User: The target is a bacterial HTH hxlR-type domain-containing protein: MEKMTTQADCSHVECLREPPPEIAATLAVLDGKWKMLILWQLFRRTCRFNEMRRAIPGVSQHMLTVQLRELESEGIISRTVFPEVPPRVEYALTEHGRSLGHVMRALYEWGETHLARAPLSHPAKADAVQAENRI

The starting nanobody, numbered sequentially along its chain, is: QVQLQESGGGLVQAGGSLRLSCAASGISIDDVPVAWYRQTPGKQRERIAIILGENLIFYVDSVKGRFTISRDDAKNTMYLQMNSLIPEDTAVYYCNLALPVANTREHFWGRGTQVTVSS

The two are predicted to dock like this:
Amino acid sequence: MEKMTTQADCSHVECLREPPPEIAATLAVLDGKWKMLILWQLFRRTCRFNEMRRAIPGVSQHMLTVQLRELESEGIISRTVFPEVPPRVEYALTEHGRSLGHVMRALYEWGETHLARAPLSHPAKADAVQAENRI
Amino acid sequence: QVQLQESGGGLVQAGGSLRLSCAASGISIDDVPVAWYRQTPGKQRERIAIILGENLIFYVDSVKGRFTISRDDAKNTMYLQMNSLIPEDTAVYYCNLALPVANTREHFWGRGTQVTVSS
């Protein structure tokens, strides 16, 4: 947004250096302390509220509720109420949410390479896949 | 100690099927990423399938649609169903676990099982 700027304050080149809105939108879905952790649980399996809360250390019930509502409002997850006494509520990825799977794959694979750069704290045999193949 | 043992390899004609099994001991595979790799002589070991979670299962293009990775946590075993086999699938197949250790992962490997696809 170029409000508060004059023609002299913001050239086309400077405005074009901002991240593409496509990347910003993706990060907004994943951004924050809790959303990636919630999505990770739901990529593993369909979850009930308290299963997620126990699996995410430090998240309060209020914060988990807020984060789930935001993800639901973006169409990433769905909430299903099963008629039982008391009712059972489950959260799952929607088809749109599951399409984030290739983003998750890219993050995982890049992270594998990144972590392999760190020096080991002991003479562990763990390293890149190729080196482990020889033992 | 963690040990992995592959089984189910062998000789099969092109177009055939095999199911590989990998039994784990010394650790539960529950919630652990599991993978299958293969290696042909003179080449680097290639990850061909991985389960990160029920909704995060990935294959390399050369096996996608023909191979299916799965797990049975109650039996502490992972599987690779290989259909529509072609001679290029001939390799030693290895199962793999990646366990979290501090800020990285430690990989555990089976001894491998030979799959030979005849033309």

Model: All structures and binding outcomes here are computed predictions, not measurements.

User: The binder's CDR3 His107 grazes target Glu112 and Glu132. If H107D were the only difference, would binding remain the same?

Model: No, it is predicted to increase, making this the running best. Asp107 has no lasting target contact, but binder Arg105 gains a hydrogen bond to target Tyr108 and a salt bridge with Glu112, so the benefit may be indirect. Binder Arg47 loses its bridge to target Glu109.

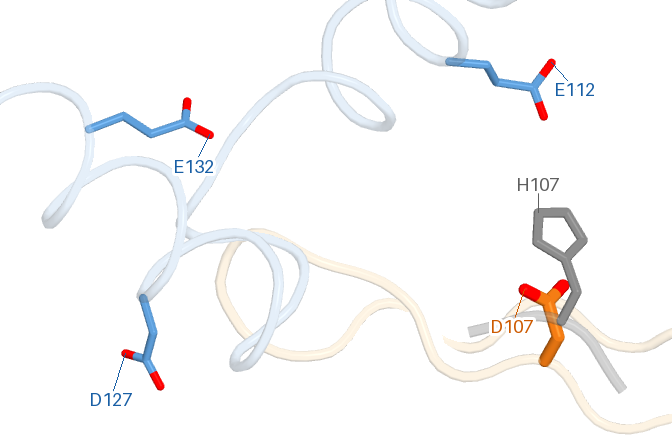
H107D with target Glu112, Asp127 and Glu132; the old side chain is gray, the new orange and the target's residues blue. Throughout, dashed lines are the polar contacts of just the one model drawn; the text goes by what most predictions agree on, which may be fewer bonds.

User: CDR2 Gly53 brushes target Phe43 and Arg44, while binder Arg105 holds target Tyr108 and Glu112. Does G53K/R105K favour or disfavour binding?

Model: It strongly disfavours predicted binding, and no reliable pose emerges. Lysine might crowd position 53 or fail to reproduce arginine's hydrogen bonding at 105; this step cannot separate the two.

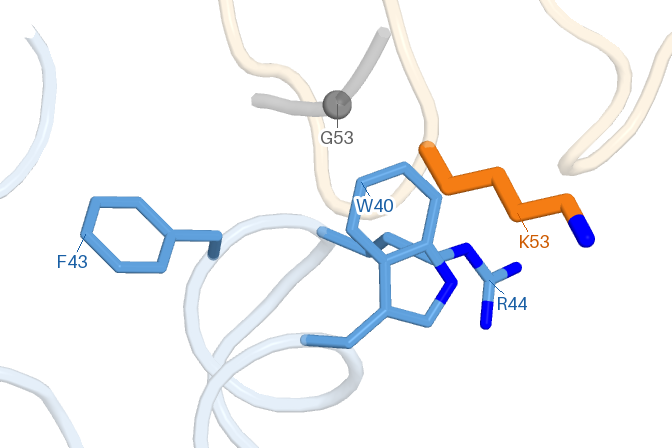
G53K overlaid on the earlier pose, with target Trp40, Phe43 and Arg44.

User: Would you expect G53Q alone, at that same glycine, to destabilise the complex?

Model: Yes, it is likely destabilised severely, with no dependable placement of the binder. In this background, the loop may lack room for a long side chain.

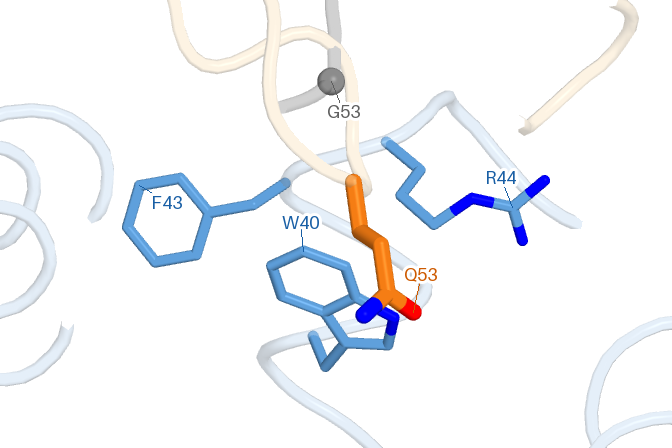
G53Q overlaid on the earlier pose, with target Trp40, Phe43 and Arg44.

User: CDR2 Phe58 rests on target Gly101 and Arg105, and CDR3 Thr104 skims target Ser121. Is F58L/T104Q going to bind worse?

Model: Yes, worse, by prediction. Leu58 keeps target Arg105 but loses Gly101, Gln104 makes no stable contact, and binder Leu56 leaves target Trp40. A flat ring may cover the helix at Gly101 better, though either mutation could be responsible.

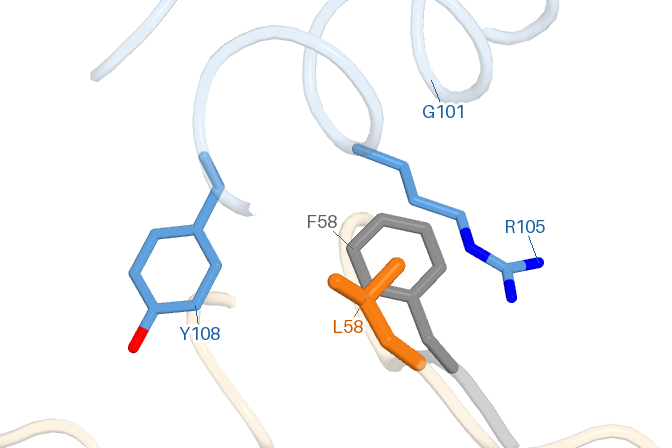
F58L with target Gly101, Arg105 and Tyr108.

User: Binder Gly53 lightly meets target Phe43 and Arg44, as CDR3 Asn103 does target Leu115. Quick check on G53Q/N103G: gain, loss, or wash?

Model: A predicted gain, and both mutations are kept. In a shifted pose, Gln53 hydrogen-bonds to the target's Trp40 backbone and lies against Trp40, Phe43 and Arg44; Gly103 still only grazes Leu115. Binder Asp30 switches its salt bridge from target Arg45 to Arg44, and binder Asp31 also lets go of Arg45. Binder Asn55 gains a hydrogen bond to the target's Phe43 backbone as binder Glu54 loses one. Since G53Q alone fares badly, a small, flexible Gly103 probably allows a pose that accommodates the glutamine.

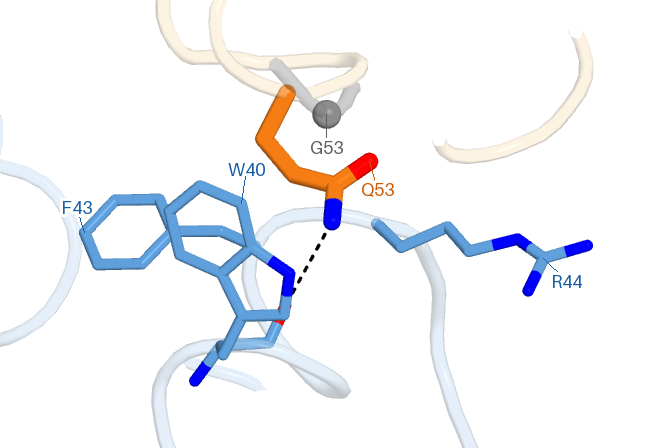
G53Q with target Trp40, Phe43 and Arg44.

User: Binder Arg105 hydrogen-bonds to target Tyr108 and pairs with Glu112. Does R105V enhance binding?

Model: No, it sharply reduces predicted binding, leaving no trustworthy pose. Valine offers neither a charge nor a side-chain hydrogen-bond donor, which likely explains the drop.

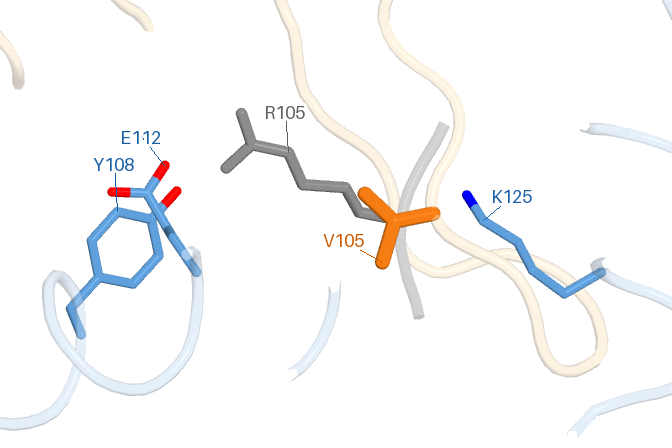
R105V overlaid on the earlier pose, with target Tyr108, Glu112 and Lys125.

User: CDR1 Asp30 pairs with target Arg44, and binder Arg105 with target Glu112. If D30S/R105Q were the only difference from the running best, would binding remain the same?

Model: No, it is expected to decrease greatly, and the pose is uncertain. Both mutations remove a salt-bridging charge, so either could be the cause.

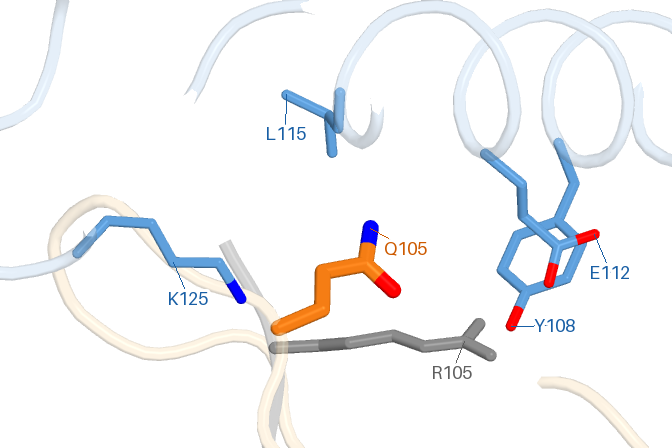
R105Q overlaid on the earlier pose, with target Tyr108, Glu112, Leu115 and Lys125.

User: CDR2 Leu56 nestles among target Trp40, Phe43, Gly101 and Met104. Comment on whether L56N favours or disfavours binding.

Model: It heavily disfavours modelled binding, and no convincing complex forms. This patch is largely nonpolar, so an amide would probably give up water there without finding good hydrogen-bond partners.

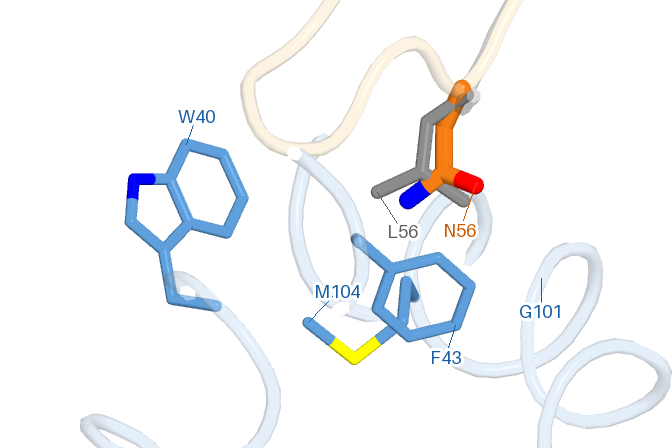
L56N overlaid on the earlier pose, with target Trp40, Phe43, Gly101 and Met104.

User: Binder Asp30 bridges to target Arg44, and binder Gly103 just reaches target Leu115. Would you expect D30N/G103I to destabilise the complex?

Model: Yes, it is likely much less stable, with no clear pose. The lost charge, a bulky branched residue replacing glycine, or both could account for it.

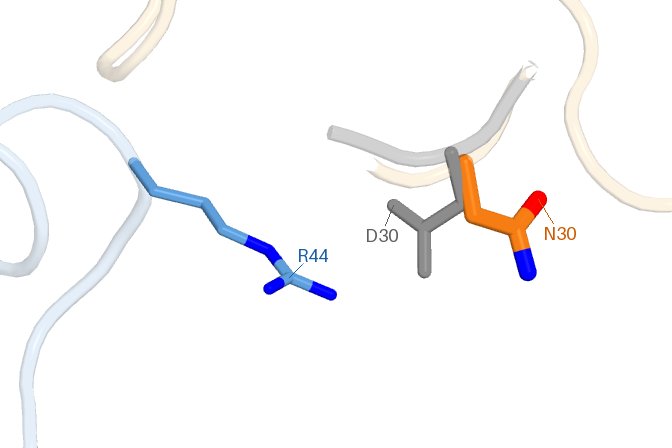
D30N overlaid on the earlier pose, with target Arg44.

User: In CDR3, Ala98 brushes target Tyr108, and Glu106 has no regular target partner. Is A98L/E106K going to bind worse?

Model: Yes, far worse in the prediction. The binder repositions, with Leu98 against target Tyr108 and Lys106 grazing target Glu132. These contacts do not explain the loss.

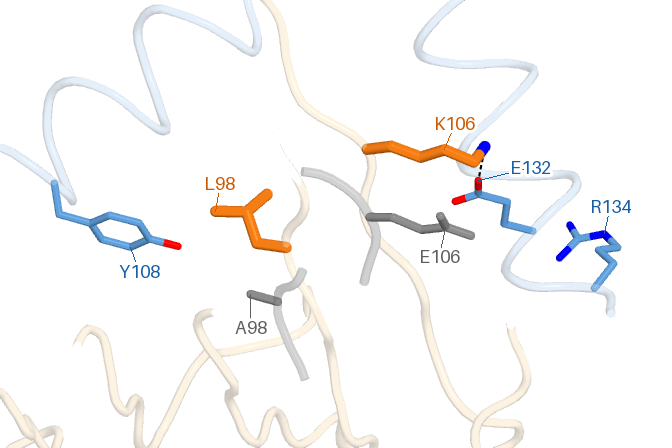
A98L/E106K with target Tyr108, Glu132 and Arg134.

User: CDR3 Phe108 makes no persistent target contact. Quick sanity check on F108Q: gain, loss, or wash?

Model: A large predicted loss, with the pose unresolved. Interface contacts offer no explanation; the ring may support the nanobody's own loop structure.

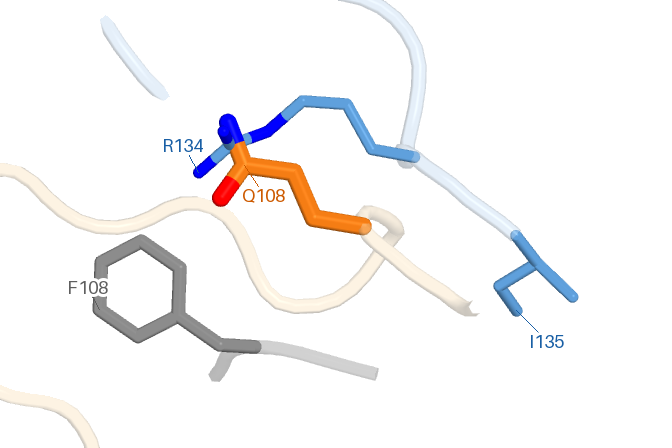
F108Q overlaid on the earlier pose, with target Arg134 and Ile135.

User: Binder Phe58 covers target Gly101 and Arg105. Does F58I enhance binding?

Model: No, it reduces computed binding. The pose moves, and Ile58 meets target Arg105, Tyr108 and Glu109 but not Gly101, while the binder's own Arg105 loses its bridge to target Glu112. Leucine also loses Gly101, suggesting that the ring's shape matters beyond its hydrophobicity.

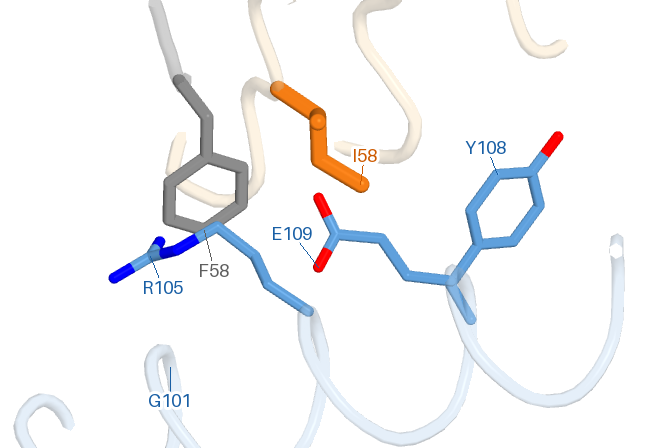
F58I with target Gly101, Arg105, Tyr108 and Glu109.

User: Binder Gln53 touches target Trp40, Phe43 and Arg44 and hydrogen-bonds to the Trp40 backbone. With Q53L as the only difference, would binding remain the same?

Model: No, it is predicted to decrease. Leu53 retains Trp40 and Phe43 but neither Arg44 nor the hydrogen bond. Binder Asp30 loses its bridge to target Arg44, although binder Arg105 settles against target Glu112. Glutamine's polar tip probably helps position the loop.

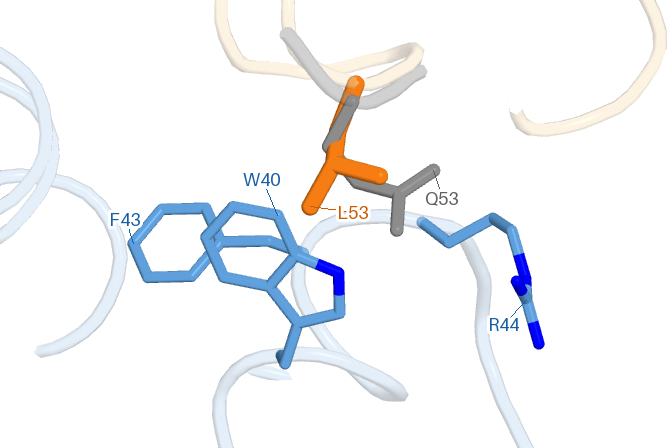
Q53L with target Trp40, Phe43 and Arg44.

User: Returning to binder Arg105, partner of target Tyr108 and Glu112, does R105S favour or disfavour binding?

Model: It strongly disfavours predicted binding and gives no credible pose. Serine can hydrogen-bond, but it is uncharged and presumably too short for these partners.

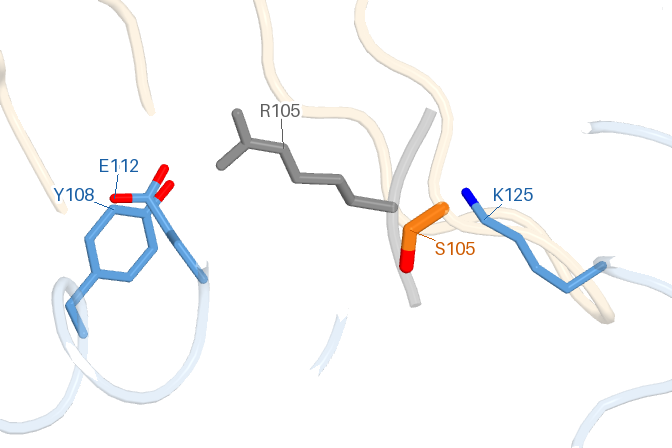
R105S overlaid on the earlier pose, with target Tyr108, Glu112 and Lys125.

User: CDR2 Asn55 leans on target Phe43 and hydrogen-bonds to its backbone through both main chain and side chain. Would you expect N55L to destabilise the complex?

Model: No, the complex is predicted to be stabilised, and N55L joins the running best. Leu55 keeps the main-chain bond and the packing with Phe43, and adds contact with target Arg98. Extra nonpolar burial seems to outweigh the lost side-chain bond.

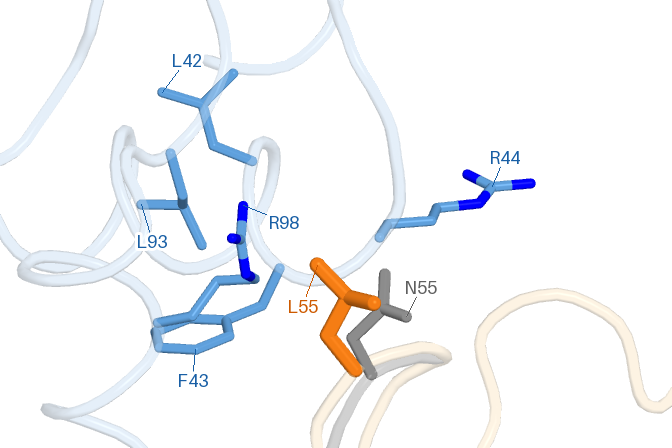
N55L with target Leu42, Phe43, Arg44, Leu93 and Arg98.

User: CDR1 Val32 has no consistent target contact, while binder Gln53 engages target Trp40, Phe43 and Arg44. Is V32N/Q53G going to bind worse?

Model: Yes, much worse, as modelled. Asn32 finds no steady partner, and Gly53 only skims Phe43 and Arg44. Binder Asp31 and Glu54 regain target Arg45, and Glu54 its backbone bond to Phe43, but binder Asp30 and Phe58 lose target Arg44 and Gly101, respectively. Removing the glutamine plausibly hurts, though V32N may also disturb CDR1.

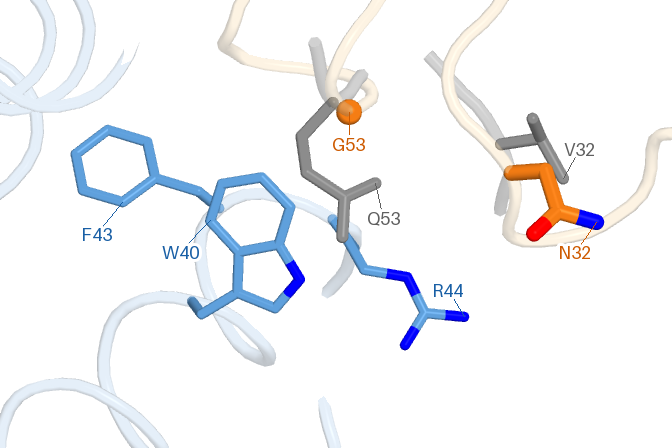
V32N/Q53G with target Trp40, Phe43 and Arg44.

User: Binder Leu56 sits against target Trp40, Phe43, Gly101 and Met104. Quick check on L56P: gain, loss, or wash?

Model: A large computed loss. In an altered pose, Pro56 contacts target Gly101 and His102, and its backbone hydrogen-bonds to target Arg105. Binder Leu55 picks up target Met104 but loses Arg98 and its backbone bond to Phe43, and binder Phe58 leaves target Gly101. Proline likely reshapes the loop and underfills the hydrophobic patch.

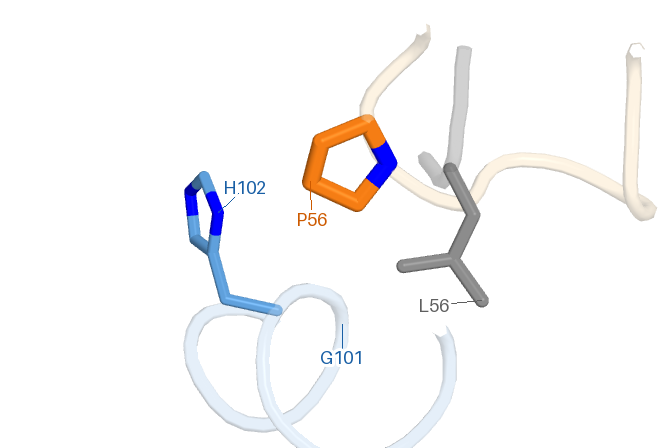
L56P with target Gly101 and His102, the old binder overlaid on the new pose.

User: Which design is best overall, and what does this target want?

Model: The best carries G53Q/N55L/N103G/H107D. It is predicted to bind far better than the start, with a confidently modelled interface.

Its sequence is: QVQLQESGGGLVQAGGSLRLSCAASGISIDDVPVAWYRQTPGKQRERIAIILQELLIFYVDSVKGRFTISRDDAKNTMYLQMNSLIPEDTAVYYCNLALPVAGTREDFWGRGTQVTVSS

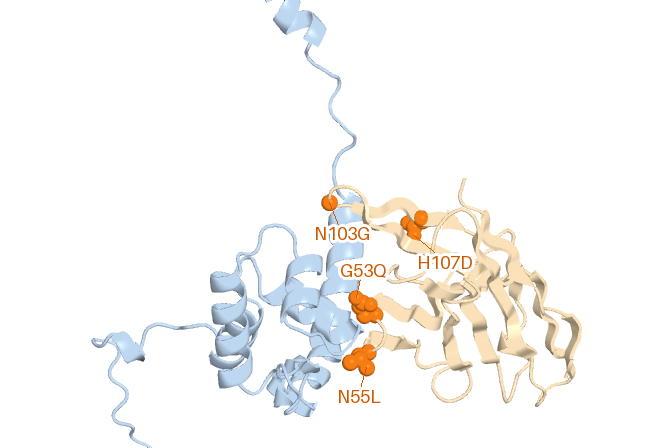
The whole final complex, target pale blue and binder pale orange, with side chains that differ from the start as orange spheres.

The predictions favour a largely hydrophobic CDR2: leucine at 56 against target Trp40, Phe43 and Met104, leucine at 55 against target Phe43 and Arg98, and phenylalanine at 58 over target Gly101. Binder Ile50 and Leu52, never varied, cover target Tyr108.

Around this core, they favour arginine at binder 105 for target Tyr108 and Glu112, apparently helped by aspartate at binder 107. Glutamine at 53 suits the target's Trp40 backbone when binder 103 is glycine. Binder Asp30 and Asp31 pair with target Arg44, and framework Arg47 with target Glu112, though no step isolates their contributions.

In the binder, the predictions argue against asparagine or proline at 56, aliphatic replacements at 58, leucine at 53 and replacing Arg105. They also favour keeping Phe108, even though it has no steady contact with the target.